User: The target is an Hpt domain-containing protein from Corallincola, possibly just one domain of it, and the binder is a nanobody.

Target sequence: MNTSCLSEETLEKLLADTGIALWPQLRTCFIDEAQSRVEALSNCSNDRQLLLRESHTLCTSGATFGAIVLSECAGRIEGLALAGSPEEINELIAQLERLWQQTQSELLAYQPKEP

Starting nanobody: QVQLVESGGGSVQAGGSLRLSCAASGRISSIKLSAWFRQAPGKERENVAVILSKDGSTYYAESVKGRFTISRDNAKNTVYLQMNSLKPEDTAVYYCAADILVEGGGGGTFLPFYWGQGTQVTVSS

The predicted pose of the binder on its target:
Amino acid sequence: MNTSCLSEETLEKLLADTGIALWPQLRTCFIDEAQSRVEALSNCSNDRQLLLRESHTLCTSGATFGAIVLSECAGRIEGLALAGSPEEINELIAQLERLWQQTQSELLAYQPKEP
Amino acid sequence: QVQLVESGGGSVQAGGSLRLSCAASGRISSIKLSAWFRQAPGKERENVAVILSKDGSTYYAESVKGRFTISRDNAKNTVYLQMNSLKPEDTAVYYCAADILVEGGGGGTFLPFYWGQGTQVTVSS
């Protein structure tokens, strides 16, 4: 069973379109964007509309970049954003922060192979 | 929804200059990365230049360093490629590409690259 935070299949599909030479720049863009979204979610837990917007964006961008575990967690926050219990949302945000650290480490270590 | 339109291609003698433009239109929340690619006859498409929107950092293929400059006008959602000291080896179809966060669905979506249709650059001896 694969316990990685990344889907290598998804990353391979993304890089087939752009070529692997662009990986460092694409990785930088995703990491910077994801960091901003995680920080926003951590700092605005009382704003349900902002929770919805930020979690939705992270869920979709994570899925595109193969960060499937991060994406699933963001999707759970999205599902609770408007009416979920604050305690459950805060637990998911703490989990998101840990998963983001793991995801970022895996993205930085990922070495695409020339097909 | 999103369209990239290149312009500025054409024919020029070796040593000449051309400036390519790529205008982005549609429901755009932000453009995170813009790039130029080229494909010469019988060759694979290659990345020529990249600009990151966050800090303006640039990257160039070795074959064009010092001759080509990528730049961006954020107010116009337009990226440029200034090509100086052109060589016959620069003859190719040039494509603009961008990593665009699109408005819609309540917050935008980080999608794979958008691509233009390409513009021909021909450099004669």

Where on the target does it sit?

Advisor: On a helical surface. The target offers nonpolar L22, L26, C29 and F65, polar T18, Q25, H56, T57, T60, S61 and T64, and charged D17, D32, E33, R37 and R53. Numbering runs sequentially along each chain, with no antibody scheme. All structures and binding outcomes here are computational estimates, and none has been measured.

User: Each round alters the working design, the best binder so far. In CDR1, L33 rests against target Q25 and C29. Is L33->F predicted to gain or lose affinity?

Advisor: It loses predicted affinity, so L33 stays. The variant has no reliable pose from which to read contacts, though the ring may be too bulky here.

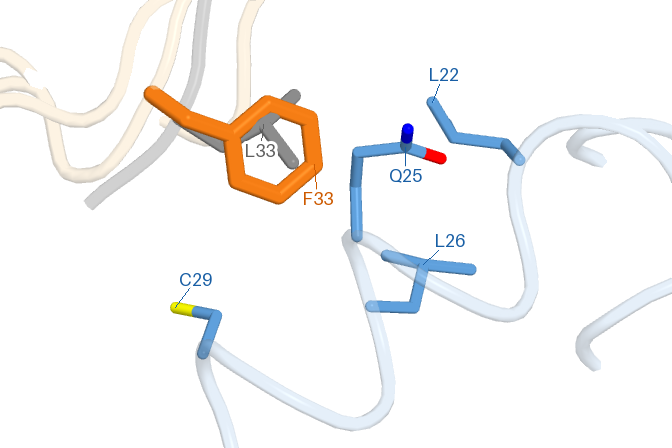
L33->F near target L22, Q25, L26 and C29, with the old side chain gray, the new one orange and target residues blue. In every panel, a dashed line is a polar contact in that particular model; the text follows the consensus of the predictions, so the two can differ.

User: D99 in CDR3 only grazes target L26 and C29. Is binding better with D99->L?

Advisor: Yes, far better in the prediction, and this becomes the working design. L99 packs against target C29 and F65. Binder T109 also meets target T60, and binder W115 hydrogen-bonds to target D17. Leucine probably suits this nonpolar patch, where a carboxylate would shed water with little in return.

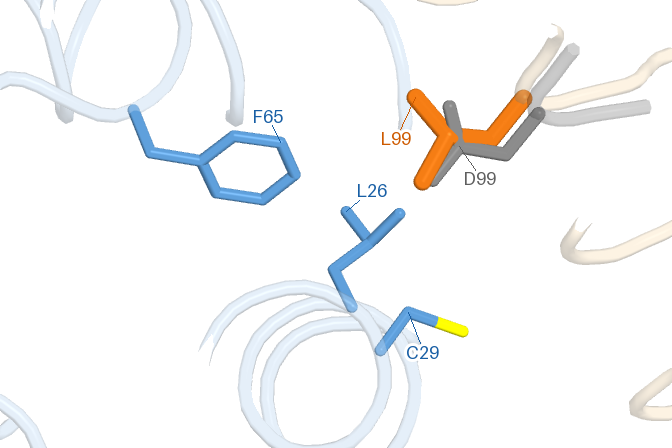
D99->L with target L26, C29 and F65.

User: Binder K32 touches target C29 and forms a salt bridge with E33. In CDR3, T109 contacts target T60, while F110 lies against E33, S61, T64 and F65. Is K32->L/T109->S/F110->D a poorer binder?

Advisor: No, it is predicted to bind better, and all three swaps carry forward. L32 keeps the contact with target C29, the S109 backbone hydrogen-bonds to target T57 and T60, and D110 hydrogen-bonds to target H56 and T60. Binder L33, F37 and L111 add packing, although G108 loses a backbone bond to target T57. Small polar residues may fit this threonine-rich stretch, but no single swap can take the credit.

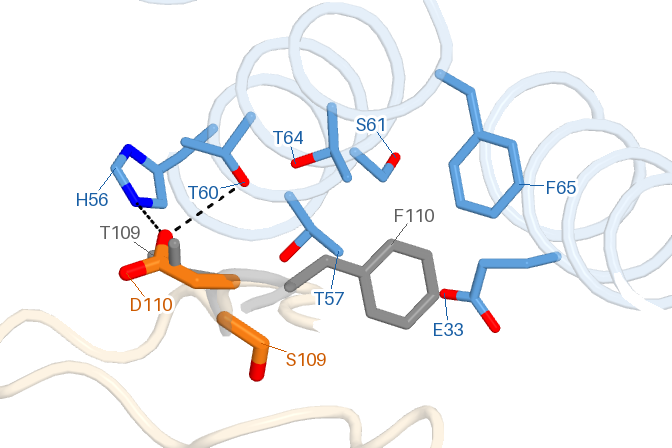
F110->D and T109->S with target E33, H56, T57, T60, S61, T64 and F65.

User: S30 in CDR1 has no lasting contact with the target. How does S30->R compare with the working design?

Advisor: Predicted binding is about the same, so S30 remains. R30 forms a salt bridge with target E33, perhaps only repaying the cost of pinning down a flexible, hydrated side chain.

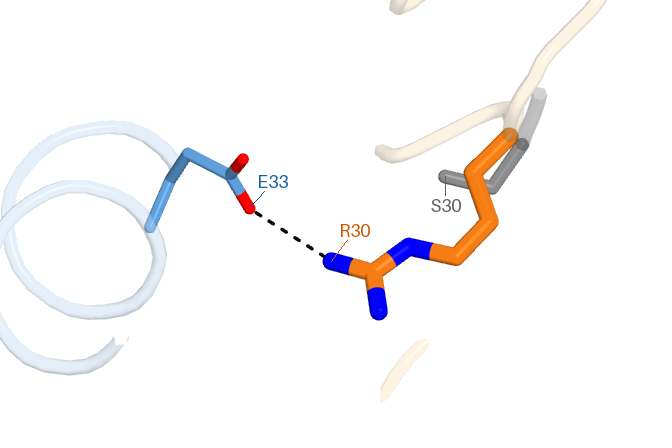
S30->R with target E33.

User: Binder L32 touches target C29, and binder L33 nestles among target L22, Q25, L26 and C29. Which way, if at all, does L32->R/L33->M move binding?

Advisor: Sharply downward in the model, so both leucines stay. M33 keeps the same partners, while R32 pairs with target E33 but approaches the like charge of target R37. The pose shifts, and binder F37, V50 and L52 lose packing as L99 and L101 gain some. Repulsion may contribute, though the methionine could too.

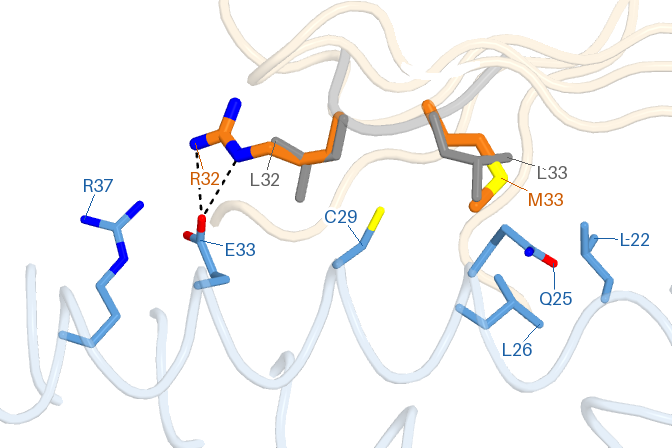
L32->R/L33->M with target L22, Q25, L26, C29, E33 and R37.

User: D110 hydrogen-bonds to target H56 and T60. Does D110->Y gain or lose affinity?

Advisor: It is predicted to lose affinity and is dropped. Y110 just brushes target T60, and binder S109 loses its backbone bond to target T57. A compact hydrogen-bond acceptor seems to fit here better than a large ring.

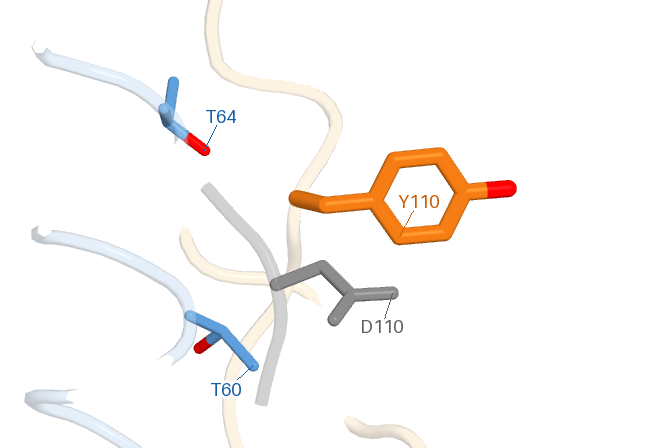
D110->Y with target T60 and T64, the old binder overlaid on the new pose.

User: L99 now packs against target F65. Does L99->Y bind better?

Advisor: No, the prediction is far worse, and leucine stays. Y99 reaches both C29 and F65 on the target, but binder L52 leaves target Q25, binder K54 trades its salt bridge with target D32 for a bond to that residue's backbone, and binder S109 lets go of target T57. The larger side chain probably disturbs how the other loops settle.

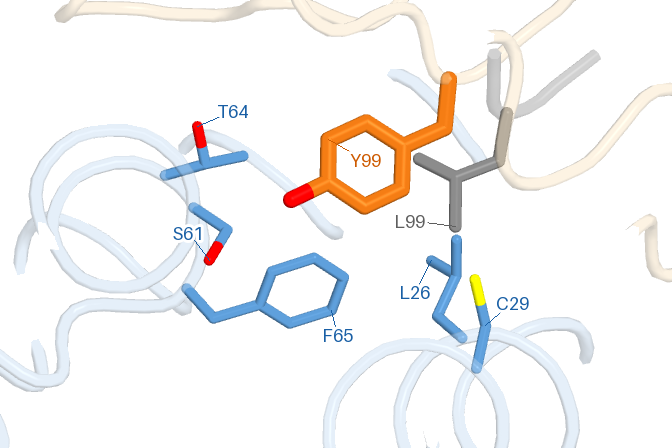
L99->Y with target L26, C29, S61, T64 and F65.

User: K54 in CDR2 forms a salt bridge with target D32, L99 contacts target F65, and G107 skims target R53. Is K54->R/L99->I/G107->E a poorer binder?

Advisor: Yes, much poorer by prediction, so none is kept. R54 touches target D32 without the salt bridge, I99 packs on target L26 and F65, and E107 only grazes target H56. Binder F37 loses target L22, and binder D110 loses target T60. Those lost contacts may explain the drop, but the swaps can't be separated.

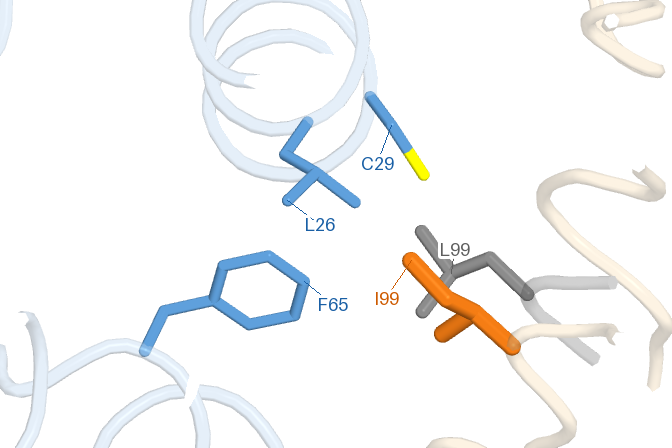
L99->I with target L26, C29 and F65.

User: Y59 in CDR2 leans on target Q25, L99 on target F65, and F113 in CDR3 spans target T18, L22 and L26. How does Y59->T/L99->E/F113->V compare?

Advisor: It is expected to bind far more weakly and is set aside. T59 hydrogen-bonds to target Q25, E99 sits against target F65, and V113 reaches only target T18. Despite new contacts at target T18 and T64, binder S109 and D110 lose their bonds to target T57 and T60. A charge on the nonpolar patch and reduced coverage of the target's leucines are both plausible costs.

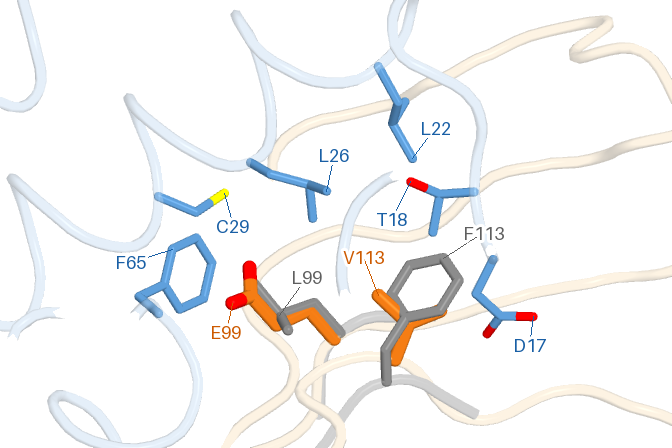
F113->V and L99->E with target D17, T18, L22, L26, C29 and F65.

User: L111 in CDR3 packs against target S61 and F65. In what direction does L111->S move binding?

Advisor: Downward in the prediction, so L111 is retained. Serine makes no stable contact and the pose shifts. Binder L99, L101 and P112 pick up packing, while L33, F37 and S109 lose contacts. Leucine's bulk likely helps seat the loop beside target F65.

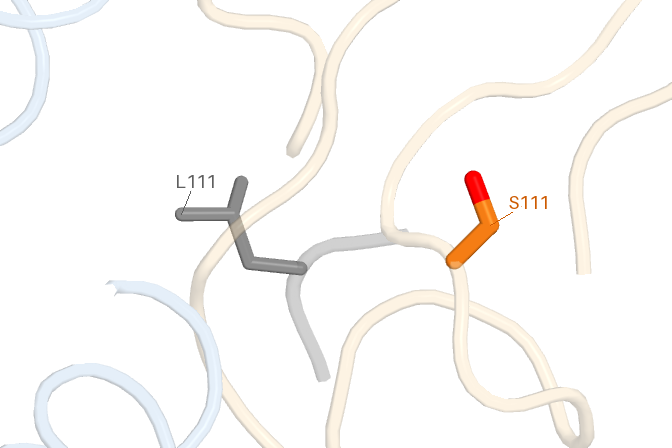
L111->S, with the old binder overlaid on the new pose and no target residue near enough to draw.

User: G108 lightly touches target R53, H56 and T57, and the S109 backbone bonds to target T57 and T60. Does G108->T/S109->T gain or lose affinity?

Advisor: It loses a great deal of predicted affinity, and neither swap stays. Both threonines merely graze the target, around H56. Binder L52 also loses target Q25, and binder K54 its salt bridge. Branched side chains may stop this stretch of backbone from lying close to the helix.

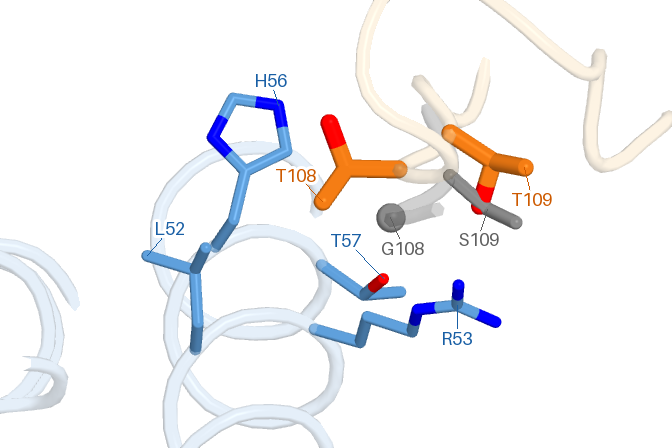
G108->T/S109->T with the target's L52, R53, H56 and T57.

User: Y59 rests on target Q25, and S109 has those backbone bonds. Is binding better with Y59->S/S109->T?

Advisor: No, it is computed to be far worse, leaving the working design unchanged. S59 touches target L22 instead, and T109 has no steady contact. Threonine at 109 again coincides with lost backbone bonds, which casts suspicion on it, though it is not tried alone.

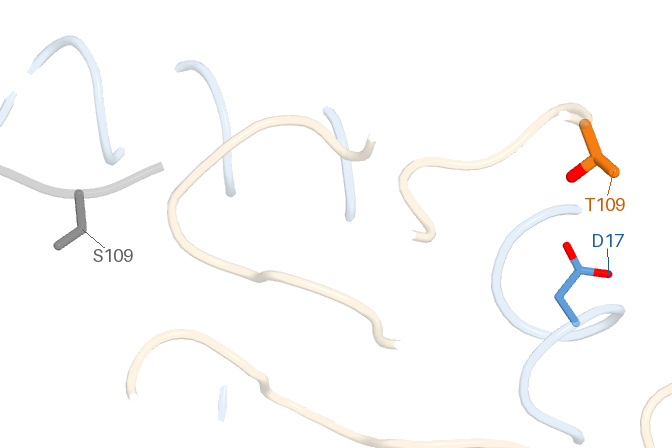
S109->T with target D17, the old binder overlaid on the new pose.

User: With Y59 against target Q25 and L99 against target F65, is Y59->R/L99->M a poorer binder?

Advisor: Yes, poorer in the model, and it is not adopted. R59 packs on and hydrogen-bonds to target Q25, M99 touches target C29 and F65, and binder L52 gains target T28. Binder F113 loses target L22, but the contacts otherwise give little reason for the decline.

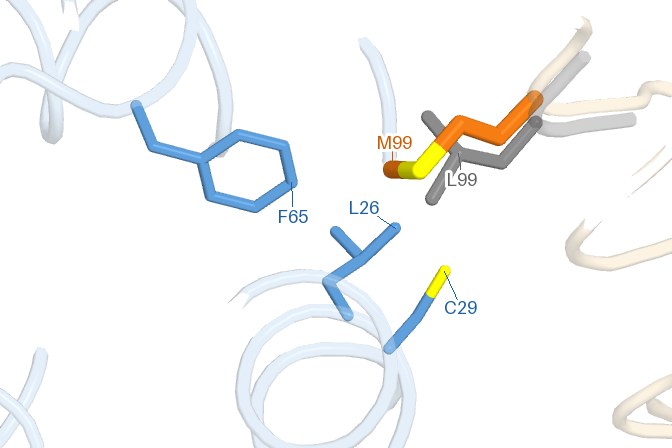
L99->M with target L26, C29 and F65.

User: L101 in CDR3 lies against target E33. How does L101->G compare with the working design?

Advisor: Predicted binding is far weaker, so L101 stays. Glycine has no steady target contact. That small loss hardly explains so large a drop, and leucine may also support the loop's shape, which glycine would loosen.

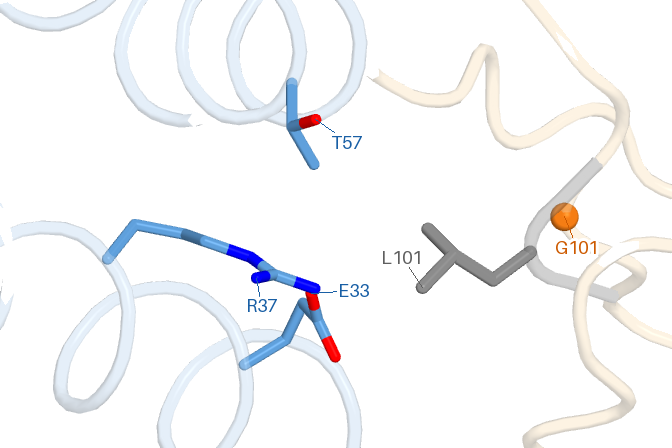
L101->G with target E33, R37 and T57.

User: Neither G104 nor P112 in CDR3 holds a steady target contact. Which way, if any, does G104->L/P112->G move binding?

Advisor: Upward in the prediction, and the pair joins the working design. L104 packs against target H56. G112 makes no steady contact, but neighboring L111 gains a backbone hydrogen bond to target T64. Added packing and a freer backbone could each help, and their shares are unknown.

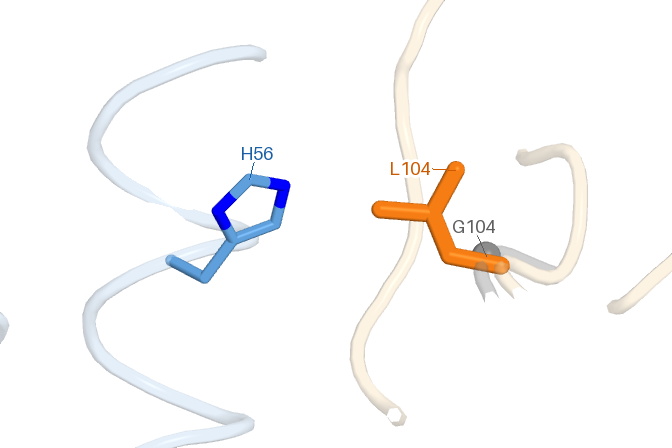
G104->L with target H56.

User: K54 pairs with target D32, L111 contacts target S61, T64 and F65, and F113 covers target T18, L22 and L26. Does K54->R/L111->V/F113->L gain or lose affinity?

Advisor: It loses modelled affinity and is discarded. R54 keeps the salt bridge, but V111 touches target S61 and T64 without reaching F65, and L113 only skims target L14, D17 and T18. Binder D110 and W115 lose hydrogen bonds to target T60 and D17, respectively. The smaller side chains probably leave the nonpolar surface underfilled.

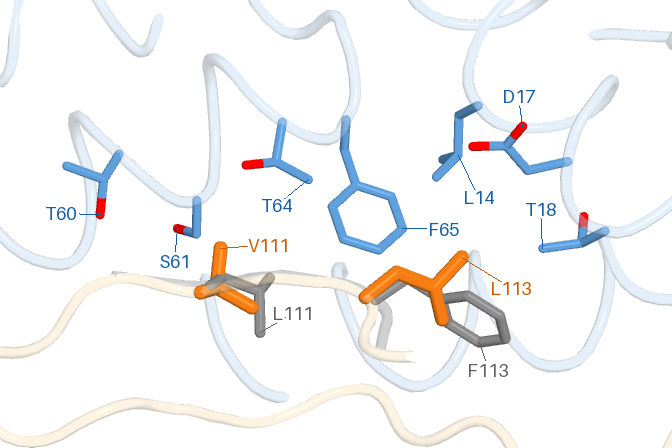
L111->V and F113->L with target L14, D17, T18, T60, S61, T64 and F65.

User: G108 sits lightly against target R53, H56 and T57, with F113 on target T18, L22 and L26. Does G108->D/F113->Y bind better?

Advisor: No, it is predicted to be far worse and is not kept. D108 packs on target H56, and Y113 retains phenylalanine's partners, so the contacts don't explain it. Losing glycine's flexibility or placing a hydroxyl among leucines could be responsible.

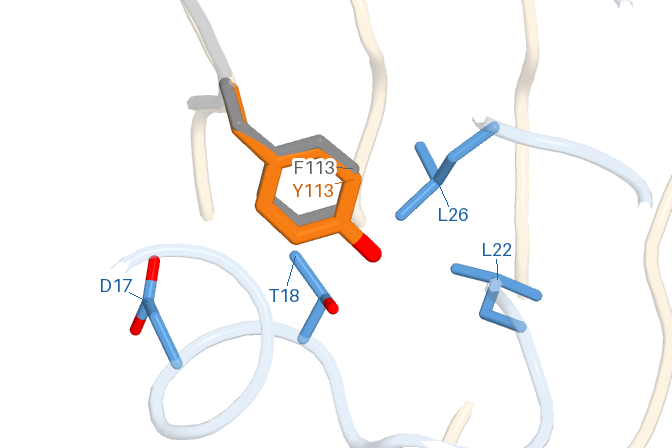
F113->Y with target D17, T18, L22 and L26.

User: Which design is best overall?

Advisor: The one carrying K32->L/D99->L/G104->L/T109->S/F110->D/P112->G. It is predicted to bind far better than the start, with a confidently modelled interface.

Final nanobody: QVQLVESGGGSVQAGGSLRLSCAASGRISSILLSAWFRQAPGKERENVAVILSKDGSTYYAESVKGRFTISRDNAKNTVYLQMNSLKPEDTAVYYCAALILVELGGGGSDLGFYWGQGTQVTVSS

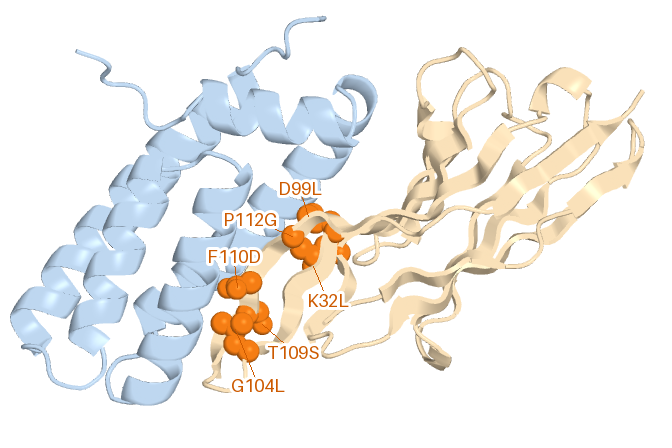
The whole final complex, with the target pale blue, the binder pale orange and side chains that differ from the start as orange spheres.

User: What does this target want from a binder?

Advisor: The predictions favor well-fitted nonpolar side chains over target L22, L26, C29 and F65. Binder L33, L99, L111 and F113 supply them, helped by L32, V50 and framework F37. Leucine is also favored at binder 101, against target E33, and the best design has another at 104, against target H56.

Along target H56, T57 and T60, the favored binder loop is small and polar, with G108, the backbone bonds of S109 and the carboxylate of D110. Binder L52 and Y59 pack on target Q25, K54 pairs with target D32, and framework R45 and W115 engage target D17.

The predictions argue against large rings at binder 33, 99 and 110, aspartate at 99, and stripping the side chains from 101 or 111. Less certainly, since these swaps come in groups, they disfavor replacing G108, S109, Y59 or F113, or bringing arginine near target R37. An extra salt bridge to target E33 offers no predicted gain by itself.